The target was a DUF922 domain-containing protein. Its binding site combined an exposed β-strand, the face of a neighbouring helix and nearby loops.

Target sequence: MKYTEMLNQIKTRGPKGHAAVTEWNVSWDWKCRVSLDVKTTYPQHVNLEGLSTSQKVSWHEFLSKLRLHENFHKFDGIQAARDVSDNWCLGARFIIKYWIAQSEILDLRTDHGRTDGVVLKL

The starting design was a 77-residue minibinder: MNKDQRIEELGPNGEGPNGSPVIRLIKTAAALRRKAALFERMIRNTEDPELRAEYRRKRAGALEALVEAEAEEAARQ

Structure prediction before any mutation:
Amino acid sequence: MKYTEMLNQIKTRGPKGHAAVTEWNVSWDWKCRVSLDVKTTYPQHVNLEGLSTSQKVSWHEFLSKLRLHENFHKFDGIQAARDVSDNWCLGARFIIKYWIAQSEILDLRTDHGRTDGVVLKL
Amino acid sequence: MNKDQRIEELGPNGEGPNGSPVIRLIKTAAALRRKAALFERMIRNTEDPELRAEYRRKRAGALEALVEAEAEEAARQ
Repeated sequence: MKYTEMLNQIKTRGPKGHAAVTEWNVSWDWKCRVSLDVKTTYPQHVNLEGLSTSQKVSWHEFLSKLRLHENFHKFDGIQAARDVSDNWCLGARFIIKYWIAQSEILDLRTDHGRTDGVVLKL
Repeated sequence: MNKDQRIEELGPNGEGPNGSPVIRLIKTAAALRRKAALFERMIRNTEDPELRAEYRRKRAGALEALVEAEAEEAARQ
């Protein structure tokens, strides 16, 4: 399978046309017990048939680096939840907006992880 | 401040579309006692009635969570 065909499969079978998406939500109750829900969505049903053994290894290396990149977004969610909890839920919406912005800046700065090696090499 | 709480990961850690961890922040009894005392001081030092009422609610929540934290910590010993 050619590199361009694999990229097209990621775009068509990946969430919102990206290789992966991480979404997190911070919630709390009246006692300021804070919870974080994190969902990371990866490409579904990508066809590796016709790739050589070395190309399959390259795919798994790509997925490994992709998971590392998405873990930074999870970490931003954890920092948001921690900051909300530490501030006793005062100004929680403002804290959450700050960490959403940090996750957006990460993707802009790294081109969705590509500068950190989230690149498919076939 | 971060040494006064721990992270607990609950629920399934899935690799599919439905596997999301639930992460909870658990405060210690010692941290809750300090926070309740802080809110008590803020109630005394705040003249704005809306803000004072908010601090009263926060203190009540900390005291109720403290009962739970004390029971949990006693059960671990």

All structures and binding outcomes described here were predicted by computation, and none came from an assay.

At the start, the binder's second strand paired with the target backbone at V34 and L36, while its side chains reached target helix residues I78, A81, R82 and S85. Both binder helices met target W88, and glutamates on the second faced target K31 and R33. Each step mutated the binder, working from the best design so far.

## Step 1: E64D

Binder E64, in the second helix, lay against target W30 and K31 and formed a salt bridge with the lysine. Shortening it to aspartate left predicted affinity about the same, and the mutation was not kept. D64 preserved these contacts, suggesting that either acid could reach, and binder S20 gained a hydrogen bond to target D37.

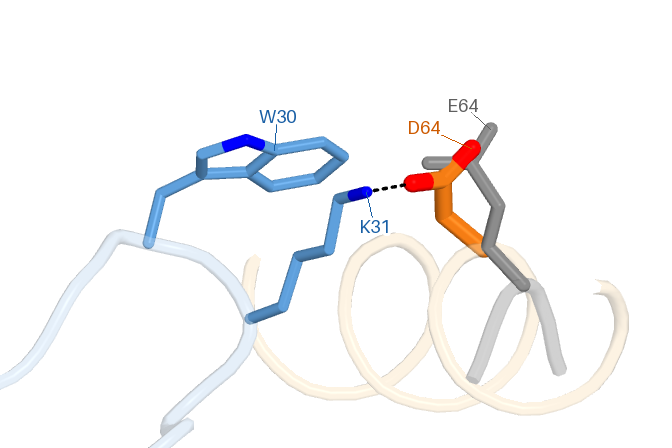
E64D beside target W30 and K31, with the old side chain gray, the new one orange and target residues blue. Throughout, dashed lines are the polar contacts of just the one model drawn; the description keeps to bonds found in a majority of the models.

## Step 2: E9D

In the binder's first strand, E9 formed a salt bridge with target K74. Predicted affinity hardly moved with aspartate, so the starting design stayed. D9 had no lasting target contact, which implied that the bridge contributed little.

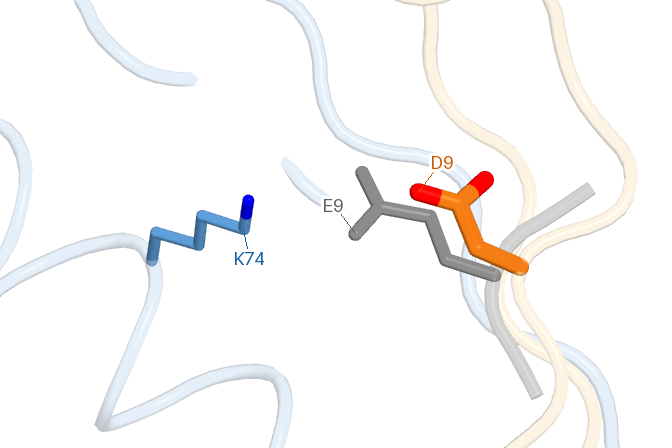
E9D with target K74.

## Step 3: V22Y/F39A

Binder V22, in the second strand, grazed target L36 and D37, while F39 in the first helix rested on target W88. The pair decreased predicted affinity and was dropped. No reliable binding arrangement emerged. Tyrosine may have crowded the paired strands, or alanine may have left the tryptophan poorly covered.

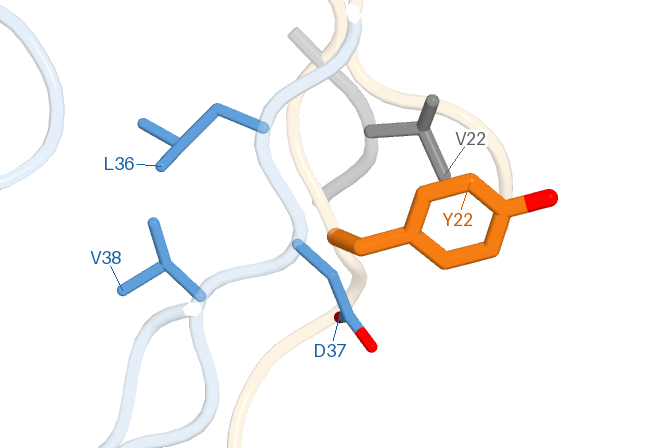
V22Y with target L36, D37 and V38.

## Step 4: E64T/E68V

Both binder glutamates formed salt bridges with target K31; E64 also touched target W30, and E68 bridged to target R33. Predicted affinity decreased when both were made neutral, and the variant was set aside. Its position on the target was uncertain. Lost charge complementarity was a plausible cause, although neither mutation was tested alone.

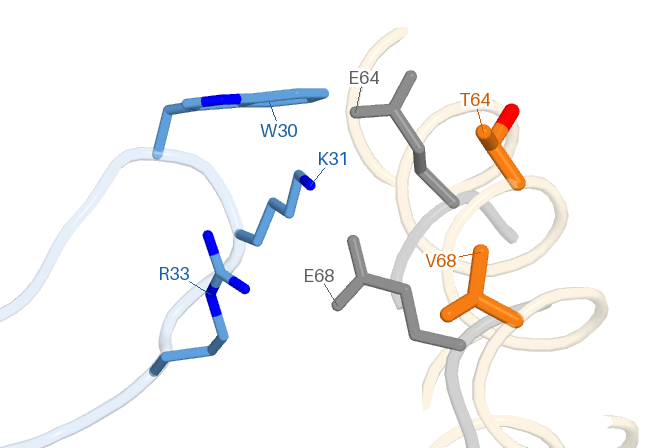
E64T/E68V laid onto the earlier design's pose, with target W30, K31 and R33.

## Step 5: K58V

From the binder's second helix, K58 leaned on target W88 and hydrogen-bonded to its backbone. Valine made no appreciable difference to predicted affinity and was not adopted. It still touched the tryptophan, and binder K27 gained a hydrogen bond to the backbone of target S85. The bond made by K58 thus seemed dispensable or readily offset.

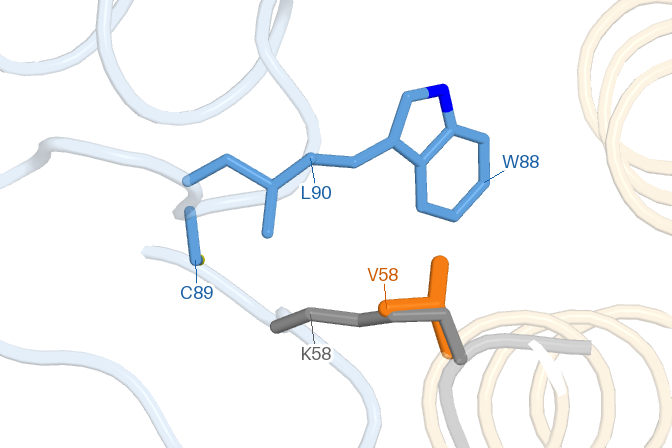
K58V with target W88, C89 and L90.

## Step 6: M1L/E68Y

M1, at the binder's N-terminus, had no steady partner, whereas binder E68 paired with target K31 and R33. These mutations decreased predicted affinity and were discarded. The complex could not be modelled with confidence. Removal of the carboxylate was the likelier cause, since tyrosine could not supply its charge.

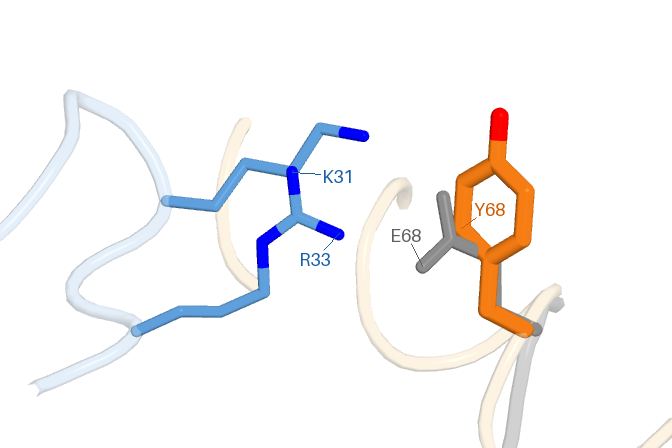
E68Y overlaid on the earlier design's pose, with target K31 and R33.

## Step 7: N2D

Binder loop residue N2 only brushed target R82 and D86. With aspartate there, predicted affinity was essentially unchanged, and the starting design remained. D2 formed a salt bridge with the arginine but also approached the negative charge of target D86, so attraction and repulsion may have cancelled.

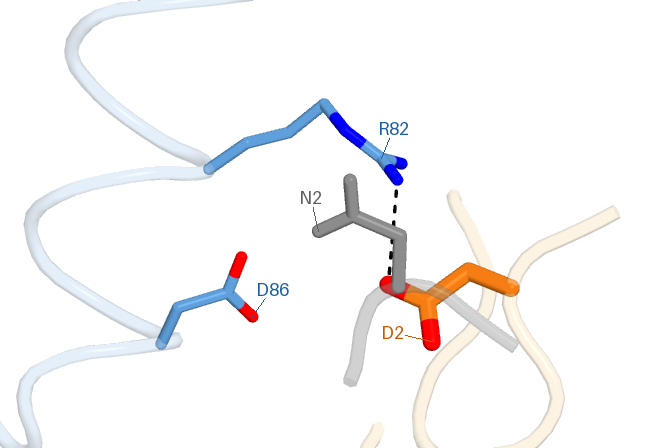
N2D with target R82 and D86.

## Step 8: I23T/L25V

Binder I23 and L25 made backbone hydrogen bonds with target L36 and V34, respectively. The isoleucine side chain met target L36 and I78, and the leucine met target A81, R82 and S85. Predicted affinity decreased, and neither mutation was retained. No dependable pose was found. Making one side chain polar and the other shorter probably weakened the hydrophobic packing beside the paired strands.

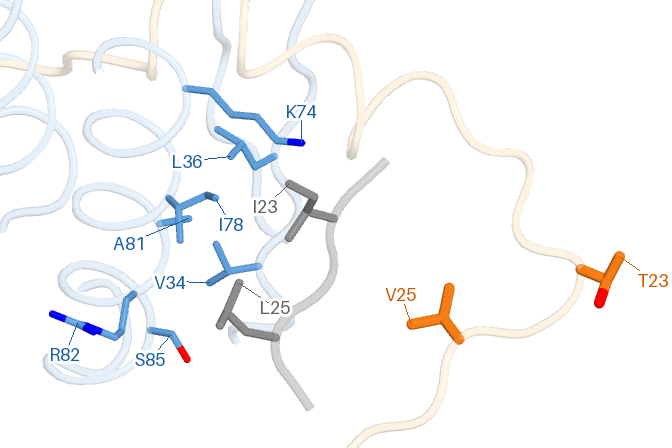
I23T/L25V laid onto the earlier design's pose, with target V34, L36, K74, I78, A81, R82 and S85.

## Step 9: P21F/L32K

Binder P21, in the second strand, lightly touched target L36, D37, V38 and K74, and L32 in the first helix sat against target W88. The result was a decrease in predicted affinity, so the pair was dropped. The binding geometry was unresolved. Phenylalanine might have been too bulky, or charged lysine a poor substitute for leucine beside the indole ring.

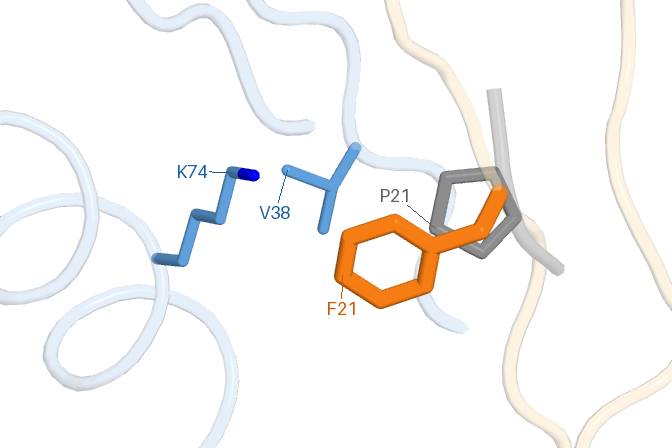
P21F with target V38 and K74.

## Step 10: Q5K/E68P

Q5, in the binder's first strand, hydrogen-bonded to target S85 and D86, while binder E68 bridged target K31 and R33. Predicted affinity decreased, and the variant was not kept. It had no convincing placement on the target. Proline removed a negative charge and may have distorted the helix, but the effect of Q5K could not be separated.

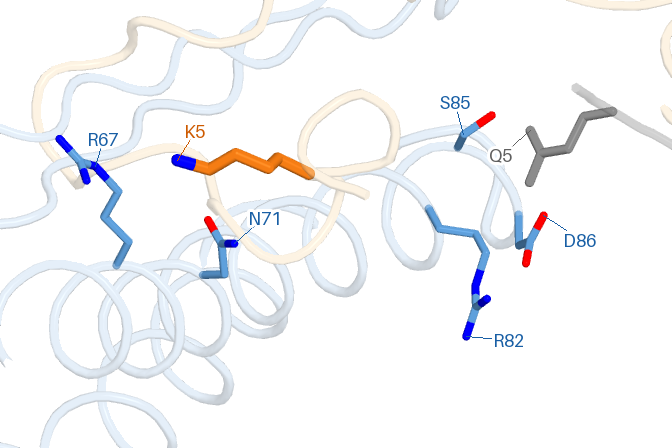
Q5K overlaid on the earlier design's pose, with target R67, N71, R82, S85 and D86.

## Step 11: E9R/L25A

Binder E9 paired with target K74, and binder L25 lay against target A81, R82 and S85. Together the mutations decreased predicted affinity, leaving the starting design in place. New contacts could not be assigned reliably. Because the salt bridge had seemed expendable in step 2, lost leucine packing was a likely cause, though arginine could also have repelled the target lysine.

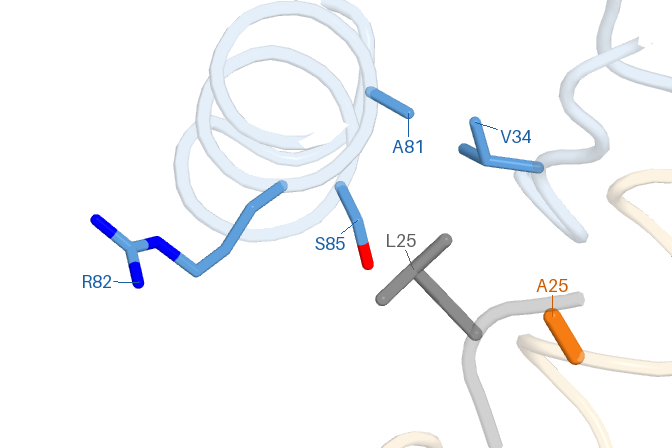
L25A laid onto the earlier design's pose, with target V34, A81, R82 and S85.

## Step 12: V22T/L25I

Binder V22 made glancing contact with target L36 and D37, while binder L25 bonded to the backbone of target V34 and touched the target helix. Predicted affinity increased, and this variant became the best design so far. T22 hydrogen-bonded to target D37, and I25 kept the leucine's contacts while adding packing against target V34. Binder I7 also settled against target R82. Both new residues were β-branched, a shape suited to strands, and either could have supplied the gain.

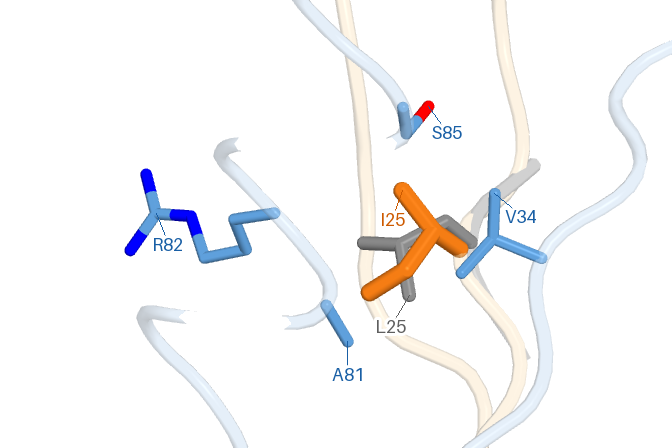
L25I with target V34, A81, R82 and S85.

## Step 13: I25L/E68A

Binder I25 fitted against target V34, A81, R82 and S85, and binder E68 still bridged target K31 and R33. Restoring leucine while introducing alanine decreased predicted affinity sharply, so the step 12 design stood. No trustworthy complex was obtained. The variant probably gave up both strand packing and electrostatic attraction.

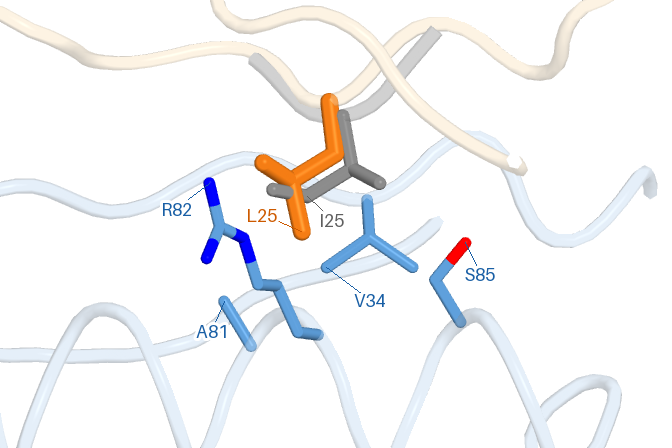
I25L with target V34, A81, R82 and S85.

## Step 14: K58Y

In the best design so far, binder K58 hydrogen-bonded to the backbone of target W88. Tyrosine increased predicted affinity and was carried forward. Y58 lay against both W88 and L90 of the target, suggesting that its ring covered hydrophobic surface beyond the reach of the valine in step 5.

Elsewhere, binder Q5 gained packing against target R82, and binder K35 bonded to the backbone of target D86. Binder E64 lost its packing against target W30 and K31, and binder E68 its bridge to target R33.

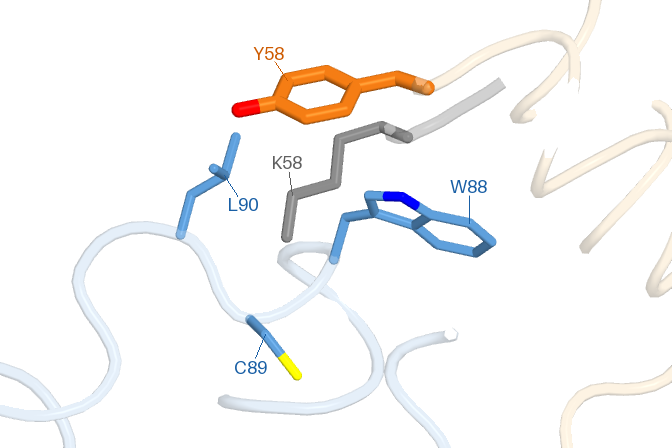
K58Y with target W88, C89 and L90.

## Step 15: K35I/Y58A

K35, in the binder's first helix, touched target W88 and bonded to the backbone of target D86; binder Y58 covered target W88 and L90. Predicted affinity decreased, and both mutations were rejected. I35 still met the tryptophan but lacked the hydrogen bond, and A58 scarcely reached it. New contacts from binder Q5 to target D86 and from binder F39 to target L90 apparently did not compensate.

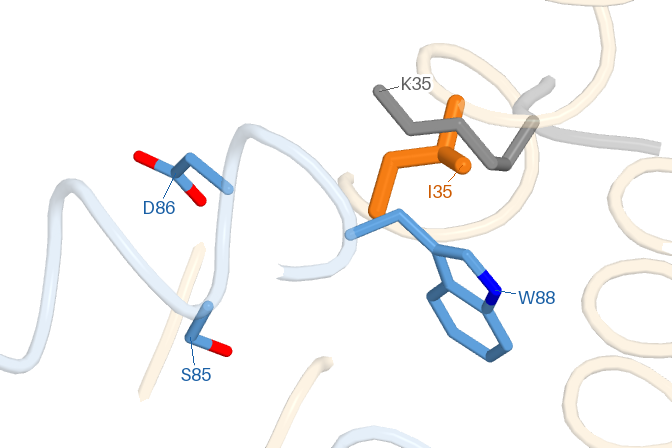
K35I with target S85, D86 and W88.

## Step 16: A60Q/A65V

Neither alanine, both in the binder's second helix, had a persistent target contact. Replacing them increased predicted affinity, and both mutations were kept. V65 rested against target K31, while Q60 found no steady partner. Binder E64 regained its packing against that lysine, and binder E68 its bridge to target R33. Valine may have steadied this patch by meeting the lysine's aliphatic stem, although a contribution from glutamine could not be excluded.

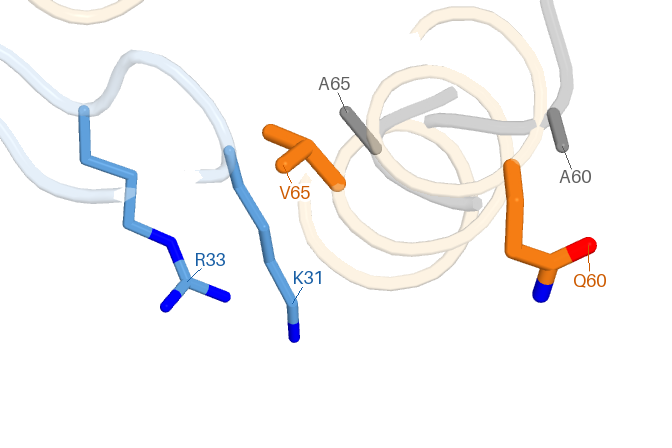
A60Q/A65V with target K31 and R33.

## Step 17: I7L/P21I

I7, in the binder's first strand, now only skimmed target I78 and R82, and binder P21 shared a backbone hydrogen bond with target V38. An increase in predicted affinity followed, and the pair was retained. L7 packed against target R82, while I21 kept the backbone bond and added packing against target V38. Binder S20 regained contact with target K39, and binder Q5 lost its bond to target S85. Extra nonpolar contact from either mutation could have explained the gain.

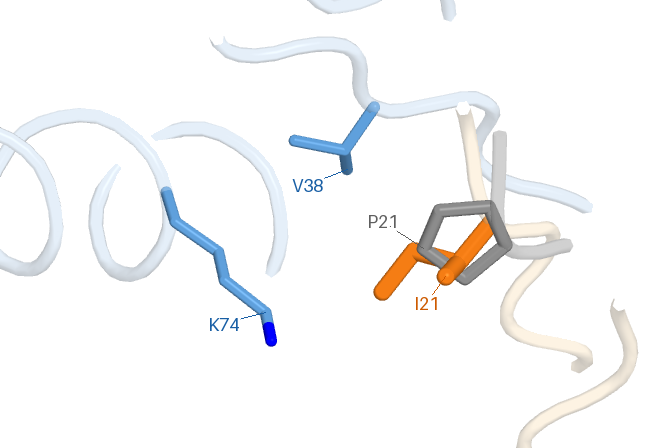
P21I with target V38 and K74.

## The final design and what the target favored

The best design overall came from step 17 and carried I7L/P21I/V22T/L25I/K58Y/A60Q/A65V. Its predicted affinity was far higher than that of the starting design, and its interface was modelled with confidence.

Final sequence: MNKDQRLEELGPNGEGPNGSITIRIIKTAAALRRKAALFERMIRNTEDPELRAEYRRYRQGALEVLVEAEAEEAARQ

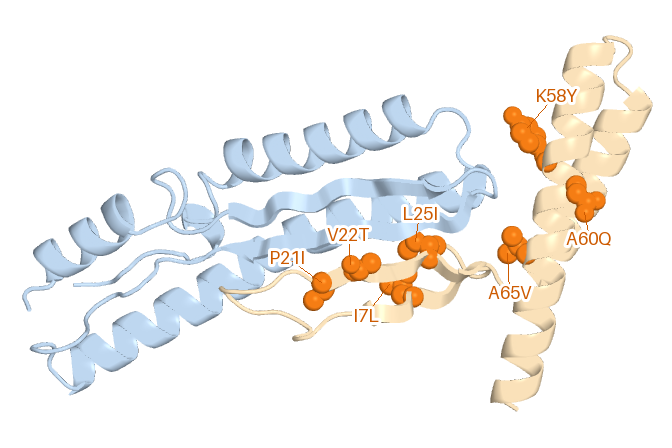
The final complex, with the target pale blue, the binder pale orange and side chains that differ from the start as orange spheres.

The predictions favored a binder strand paired with target V34, L36 and V38, with isoleucines at binder positions 21, 23 and 25 and a threonine at 22 to hydrogen-bond with target D37. Alongside it, binder Q5 and L7 engaged target R82. They also favored surrounding target W88 with binder K27, L32, K35, F39 and A62, plus an aromatic residue at 58 that extended to target L90. That tyrosine was the only gain traced to a single mutation. Near target K31 and R33, the preferred binder had acids at 64 and 68 and a small hydrophobic residue at 65.

Changes to avoid, on the evidence of paired mutations only, were smaller or polar residues in the binder's 23 and 25 pair, thinner hydrophobic cover around target W88, and loss of the acid at binder position 68. Large aromatics at binder positions 21 and 22 were also suspect. Gaining or losing a peripheral salt bridge at binder positions 2 and 9 made little difference to predicted affinity.